Edits to a minibinder against a Streptomyces protein-disulfide isomerase

The target is a protein-disulfide isomerase from Streptomyces, or possibly one domain of it: MRTVDWAGAVPGWKTDRMSDSSPVPSSVVLDVWCELQCPDCRQALDDLRALRARYGDRLDIRLRHFPLEKHKHAFAAAQAAEEAAEQGQAWPYVEAVLGRVEQLDRAGEPFLVEAARELGLDAEEFDTALIDGRHILIVDADQAEGKAIGVTGTPTYVIGGERLDGGKSQEGLRERVEEIADRLLAESA

The starting design is a minibinder of 65 residues: MTARERREYQQRLRDLRYIHRHLMKKVAYLADNNGTEGNRRRLRRSTRRADFVARGIARTEEILA

Modelled complex:
Amino acid sequence: MRTVDWAGAVPGWKTDRMSDSSPVPSSVVLDVWCELQCPDCRQALDDLRALRARYGDRLDIRLRHFPLEKHKHAFAAAQAAEEAAEQGQAWPYVEAVLGRVEQLDRAGEPFLVEAARELGLDAEEFDTALIDGRHILIVDADQAEGKAIGVTGTPTYVIGGERLDGGKSQEGLRERVEEIADRLLAESA
Amino acid sequence: MTARERREYQQRLRDLRYIHRHLMKKVAYLADNNGTEGNRRRLRRSTRRADFVARGIARTEEILA
């Protein structure tokens, strides 16, 4: 184990989120506050795929971490999603984990590592990332921002300044997102 | 130490304490779920990591003293 002094960063600690803001001025941002142990977020995947198909790169769909305290593996899964993003496969990983949320419930972190291995990611680095805390602050920053803007459950969509709660029912949510996106894209002329 | 340097150490201390708190939650979970060799290995690694961060906290507190 390498000794790293505290005057520098904790080993493996890296704070650069993607900066987040797209450099494409005409794209519309959709923030999706979600966590990977949430069955309602699994249900949302179909709508997110449809939105990506409809808008392509004109809609920038961003995952924002909001691990719910009642789900004991959600915080670890958020860290795992950040590691998958570091390894270049954020959304394939998110979809793989949400598609098998019952296996996350049952197996916990070993399932998170196995899902990474199945995608061809570096599973040994994944396991290390779940232990060494490198993504804790990034996940915490997302959760804190979500709380500050009134997120209380997942999934919650934020687009055009409007917050749309999908935690109890997702009926009509994709259509509302489309209405807002279409308006914002039309206004960007 | 300048005021800006003190603020940077104070932020580092808050960050280390937050990381440590979450590592201790992981240690507690693994302590209750160590029936497999894989989880016993993770428990040892998590404990060593939490101890390392705790020493960083102590050093940062000393710097700020």
């Amino acid at each position: 184990m390498r000794t790293v002094d505290w005057a520098g960063a904790v080993p493996g600690w890296k704070t650069d989120r993607m900066s987040d803001s797209s450099p494409v001025p005409s794209s519309v941002v959709l923030d999706v506050w979600c966590e990977l142990q949430c069955p309602d977020c699994r249900q949302a995947l179909d709508d997110l795929r449809a939105l990506r198909a409809r808008y392509g790169d004109r809609l920038d769909i961003r995952l924002r971490h909001f691990p719910l305290e009642k789900h004991k593996h959600a915080f670890a899964a958020a860290q795992a999603a950040e590691e998958a993003a570091e390894q270049g496969q954020a959304w394939p990983y998110v979809e793989a984990v949400l598609g098998r949320v019952e296996q996350l419930d049952r197996a916990g972190e070993p399932f998170l590592v196995e899902a990474a291995r199945e995608l061809g990611l570096d599973a040994e680095e994944f396991d290390t990332a779940l232990i060494d805390g490198r993504h804790i602050l990034i996940v915490d920053a997302d959760q804190a921002e979500g709380k500050a803007i009134g997120v209380t459950g997942t999934p919650t969509y934020v687009i055009g300044g409007e917050r749309l709660d999908g935690g109890k029912s997702q009926e009509g949510l994709r259509e509302r997102v489309e209405e807002i996106a279409d308006r914002l894209l039309a206004e960007s002329a | 130490m300048t005021a800006r340097e003190r603020r940077e150490y104070q932020q580092r201390l808050r960050d280390l304490r937050y990381i440590h708190r979450h590592l201790m939650k992981k240690v507690a979970y693994l302590a209750d779920n160590n029936g497999t060799e894989g989880n016993r290995r993770r428990l040892r690694r998590s404990t060593r990591r939490a101890d390392f961060v705790a020493r960083g906290i102590a050093r940062t507190e000393e710097i700020l003293a």

Every structure and outcome here comes from computation, and none has been measured.

The first mutant changes binder arginine 42 to methionine, in helix 2. The starting design cannot be placed reliably on the target, so what Arg42 touches is unknown. Predicted affinity decreases, and the edit is dropped. Met42 has no reliable placement either, but since methionine is also long and flexible, the lost charge may matter.

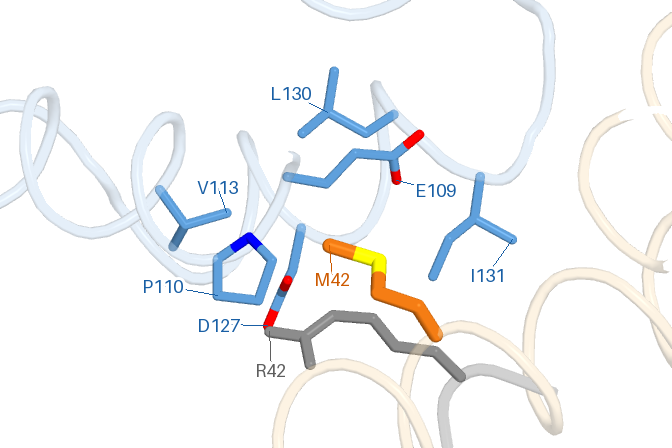
Arginine 42 to methionine, with the old side chain in gray, the new one in orange, and target residues including Glu109, Asp127 and Ile131 in blue. In every panel, a dashed line is a polar contact in that particular model; only those that persist from model to model count as bonds in the text.

The next mutant takes the same binder residue, its partners still unknown, from arginine 42 to lysine. It is a poorer predicted binder than the start, again with no dependable pose. Lysine keeps the positive charge, so arginine's reach or its broad, hydrogen-bonding guanidinium group may count as well.

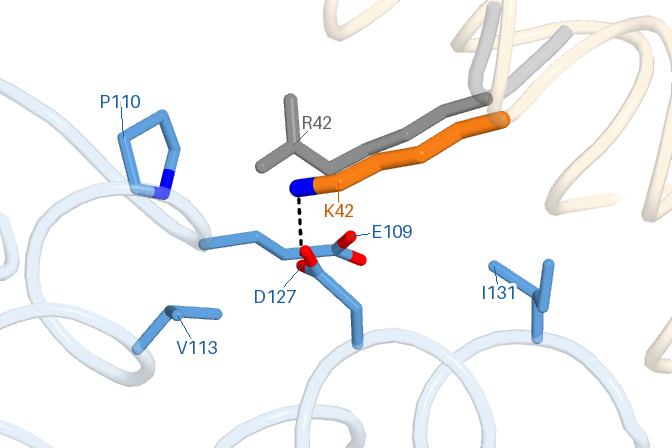
Arginine 42 to lysine, with target Glu109, Asp127 and Ile131.

In binder helix 1, leucine 23 to tryptophan replaces a residue with no assignable contacts. The edit is predicted to be harmful. The large ring may fit badly where leucine sits, although the pose is too uncertain to show a clash.

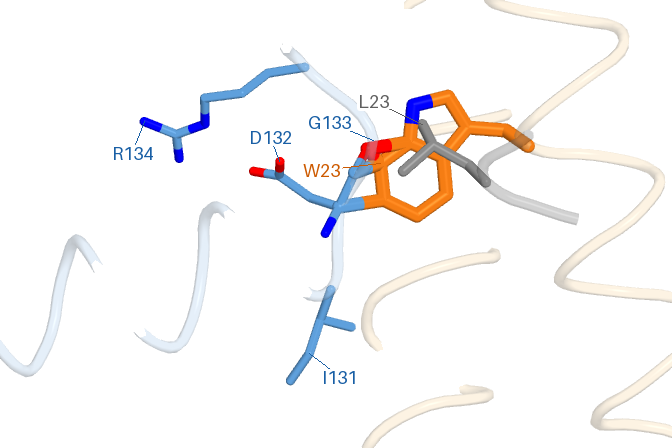
Leucine 23 to tryptophan, with target Ile131, Asp132, Gly133 and Arg134.

A double mutant pairs histidine 22 to serine in binder helix 1 with arginine 49 to lysine in helix 2. Neither original residue has known partners. Compared with the start, predicted affinity decreases. Both side chains become shorter, but the placement is unresolved and the loss cannot be assigned to either edit.

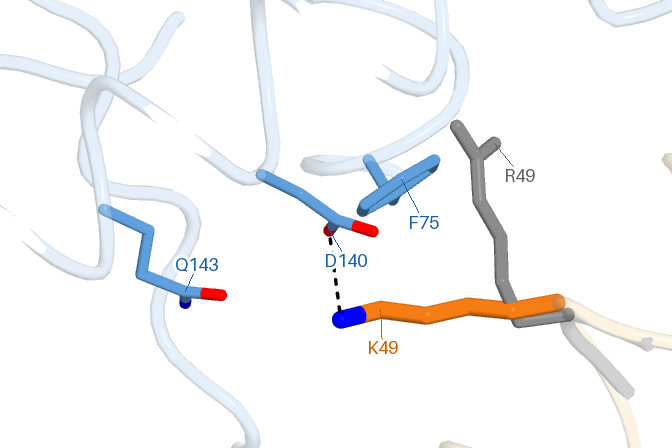
Arginine 49 to lysine, with the old binder laid onto the new pose and target Phe75, Asp140 and Gln143 drawn.

Binder isoleucine 19 to glutamate alters another helix 1 residue whose contacts are undefined. This is predicted to be damaging. No trustworthy pose emerges, but putting a charge where a hydrophobic side chain could be buried is a plausible cost.

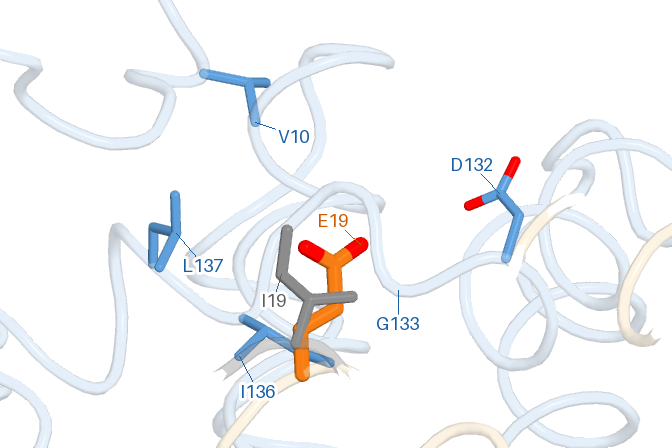
Isoleucine 19 to glutamate, with target Val10, Ile136 and Leu137.

In binder helix 2, asparagine 39 to tryptophan swaps a small polar residue of unknown contacts for a large aromatic one. The edit is predicted to be tolerated, leaving the design about level with the start, and is not kept. The position may face solvent, though the uncertain pose cannot confirm it.

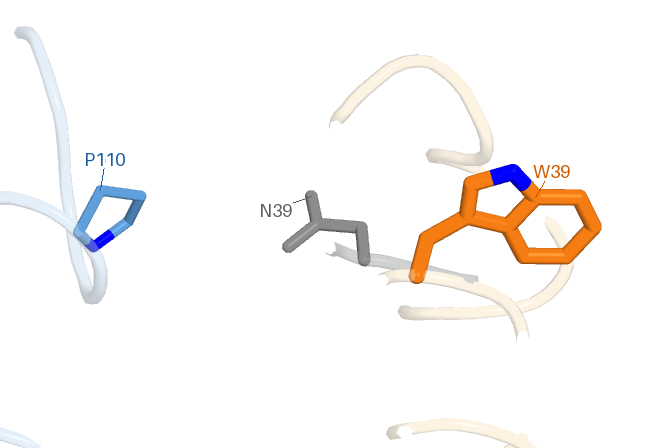
Asparagine 39 to tryptophan, with target Pro110.

The next mutant changes binder aspartate 15 to valine in helix 1, where Asp15 has no established partner. The result is a poorer predicted binder. There are no reliable contacts to explain it, although valine's branching near the backbone tends to suit helices poorly.

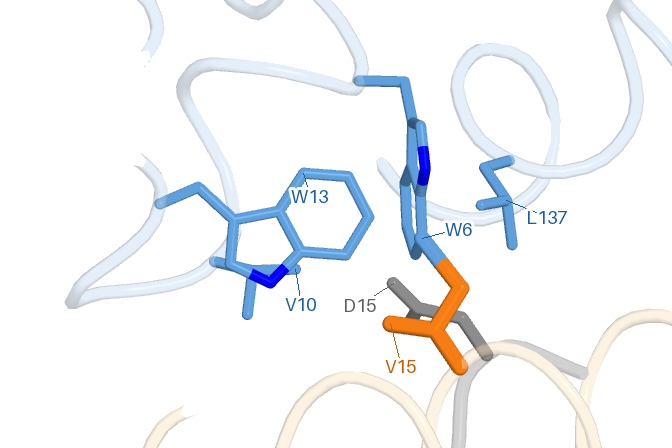
Aspartate 15 to valine, with target Trp6, Val10, Trp13 and Leu137.

Binder phenylalanine 52 to isoleucine removes a helix 2 ring whose neighbours on the target are uncertain. Predicted affinity decreases, and the pose stays unresolved. Both residues are hydrophobic, which suggests that the ring's size or flat shape is useful.

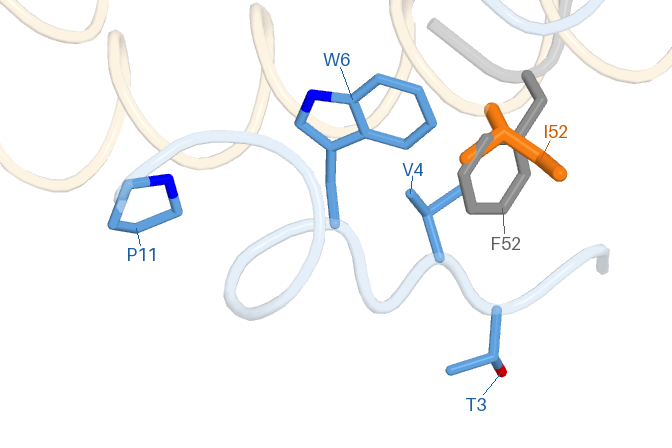
Phenylalanine 52 to isoleucine, with target Val4, Trp6 and Pro11.

Arginine 42 to phenylalanine revisits that binder position, still without defined contacts. The edit is predicted to be harmful and gives no dependable pose. A flexible nonpolar chain, another cation and an aromatic ring all fall short, pointing to something particular to arginine.

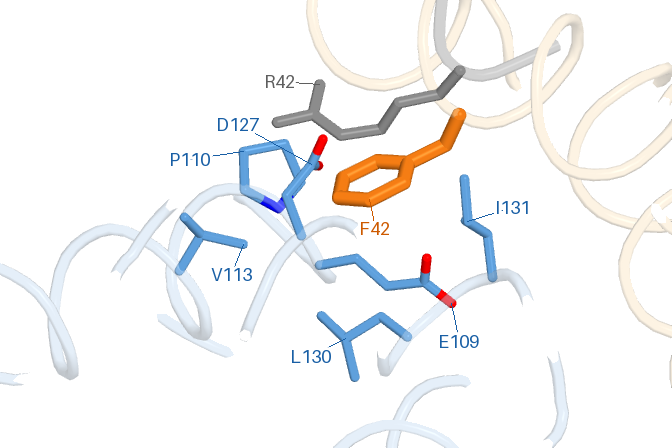
Arginine 42 to phenylalanine, with target Glu109, Pro110, Asp127 and Ile131.

Binder aspartate 15 to isoleucine again replaces an acid whose partners are unknown. This mutant is a poorer predicted binder, so the start remains the best design so far. The placement is too doubtful to supply a reason, but isoleucine and valine both remove the charge and branch near the backbone, and either feature could be responsible.

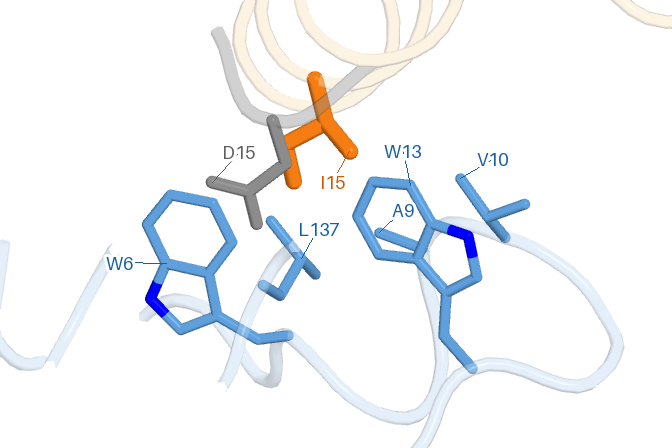
Aspartate 15 to isoleucine, with target Trp6, Trp13 and Leu137.

Another double mutant combines arginine 12 to leucine in binder helix 1 with arginine 59 to glutamate in helix 2. Neither arginine has assignable contacts. The modelled interface improves greatly, and both edits are carried forward. The binder now takes a defined position, with its Leu12 against target Trp6 and its Glu59 against target Val4. Leucine probably suits the tryptophan's nonpolar face, and both edits may ease charge repulsion within this arginine-rich binder. Since they come together, neither can be credited alone.

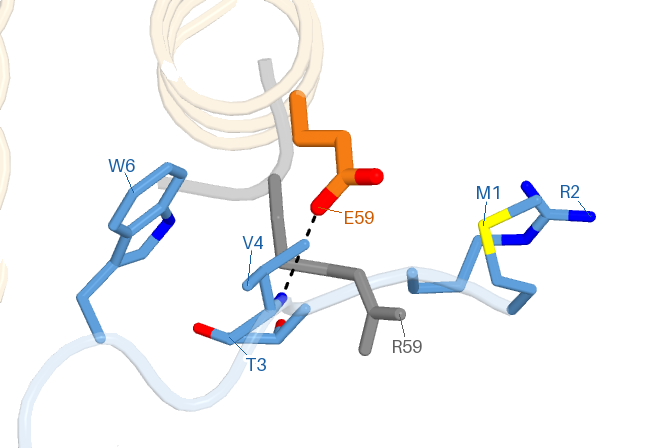
Arginine 59 to glutamate, with target Met1, Arg2, Thr3, Val4 and Trp6.

On that background comes lysine 26 to arginine in binder helix 1. Lys26 lies against target Glu109, forms a salt bridge with it and hydrogen-bonds to the backbone of target Leu130. The modelled interface deteriorates, so lysine stays. Arg26 keeps the Glu109 interactions and rests against target Leu130 and Ile131, but the backbone hydrogen bond disappears. Binder Arg42 also loses its salt bridge and packing with target Glu109, along with its contact with Ile131. The bulkier group seems to disturb a site the two binder residues share.

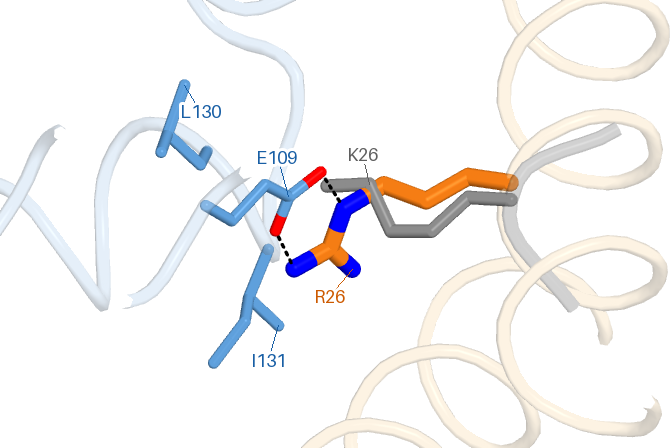
Lysine 26 to arginine, with target Glu109, Leu130 and Ile131.

Glycine 38 to aspartate changes a residue early in binder helix 2 that has no consistent contact with the target. Predicted affinity increases, making this the best design so far. Asp38 only grazes target Pro110. Elsewhere, binder Arg41 gains a salt bridge to target Asp127 and binder Leu12 reaches target Val10, while binder Arg42 loses contact with target Ile131. The benefit may be indirect, with aspartate steadying the helix better than flexible glycine does.

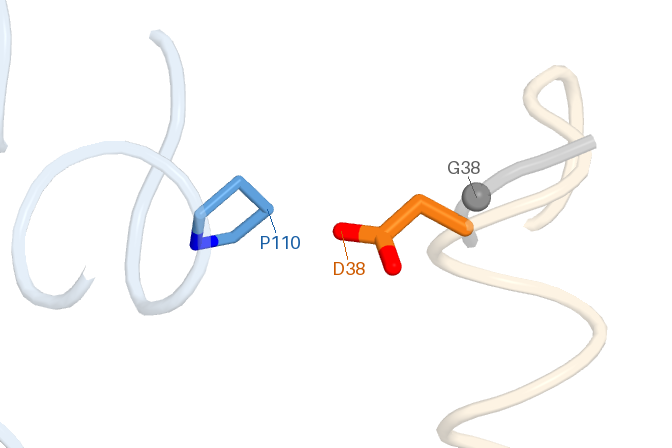
Glycine 38 to aspartate, with target Pro110.

With Asp38 in place, the next edit is tyrosine 29 to threonine in binder helix 1, where Tyr29 rests on target His73. Predicted affinity decreases sharply, and tyrosine is retained. Thr29 merely brushes target Lys72. Binder Glu59 picks up contact with target Val4 again, while binder Leu12 loses target Val10. The likely cause of the drop is that threonine is too short to replace the ring's packing against the histidine.

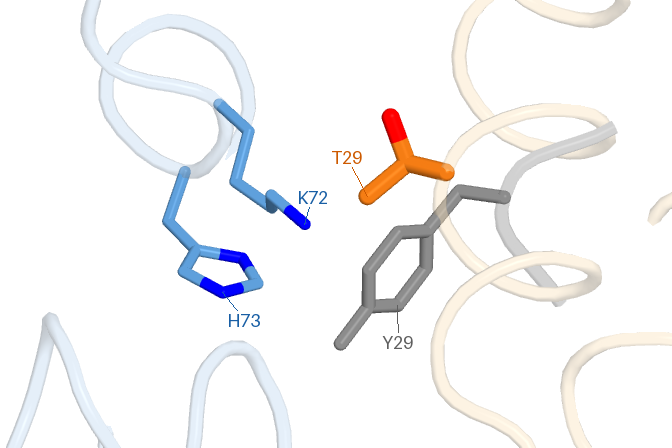
Tyrosine 29 to threonine, with target Lys72 and His73.

Also in binder helix 1, tyrosine 18 to isoleucine replaces a ring that only skims target Ile136, Leu137 and Asp140. Against the best design so far, the edit is predicted to be advantageous, and it is kept. Ile18 settles against target Leu137 and Asp140, and binder Arg21 gains a salt bridge to that aspartate. The more compact side chain may let this stretch of helix fit more closely.

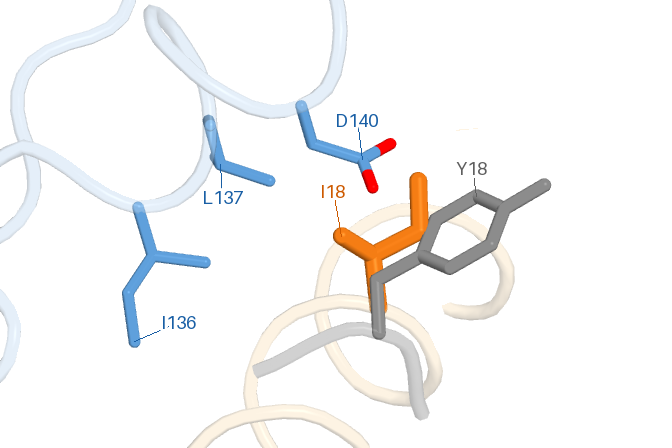
Tyrosine 18 to isoleucine, with target Ile136, Leu137 and Asp140.

The best design overall combines arginine 12 to leucine, tyrosine 18 to isoleucine, glycine 38 to aspartate and arginine 59 to glutamate. It is a far better predicted binder than the start, with a confidently modelled interface.

Its sequence is: MTARERREYQQLLRDLRIIHRHLMKKVAYLADNNGTEDNRRRLRRSTRRADFVARGIAETEEILA

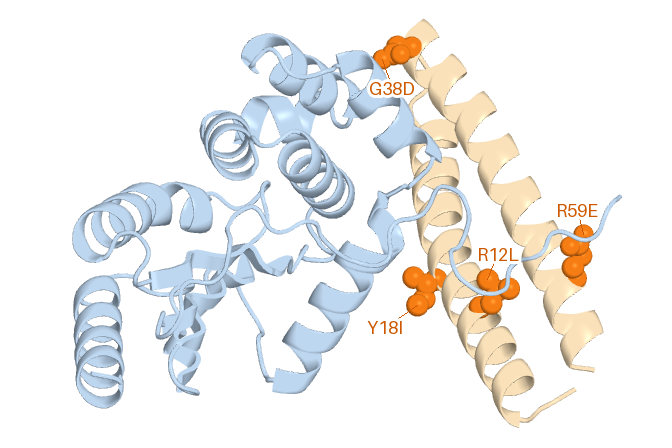
The whole final complex, with the target in pale blue, the binder in pale orange and side chains that differ from the start as orange spheres.

The predictions favor a binder that covers the target's hydrophobic surface with well-fitted nonpolar side chains. Binder Leu12, Leu16 and Phe52 meet target Trp6, while binder Ile19, Phe52 and Val53 meet target Trp13. Binder Ile18, Ile19 and Leu23 cover the patch formed by target Ile136 and Leu137. Rings serve nearby too: binder Tyr29 lies against target Lys72 and His73, and binder His22 touches target Phe75 and Ile136 while hydrogen-bonding to Asp140.

Opposite the target's acids, the models favor particular basic residues. Binder Arg21 pairs with target Asp140, and in the same order Lys25 pairs with Glu69, Lys26 with Glu109, Arg41 with Asp127, Arg42 with Glu109 and Asp127, and Arg49 with Asp132. Aspartate is preferred to glycine at binder position 38, and to valine or isoleucine at 15, where it rests on target Leu137. Binder Glu59 has no steady contact in the final model, so its own contribution is unclear.

On the binder, the predictions argue against a charge like glutamate at 19, tryptophan's bulk at 23, tyrosine at 18, and trading the rings at 29 or 52 for smaller branched residues. They also favor matching the shape of each cation to its site, with lysine at 26 and arginine at 42.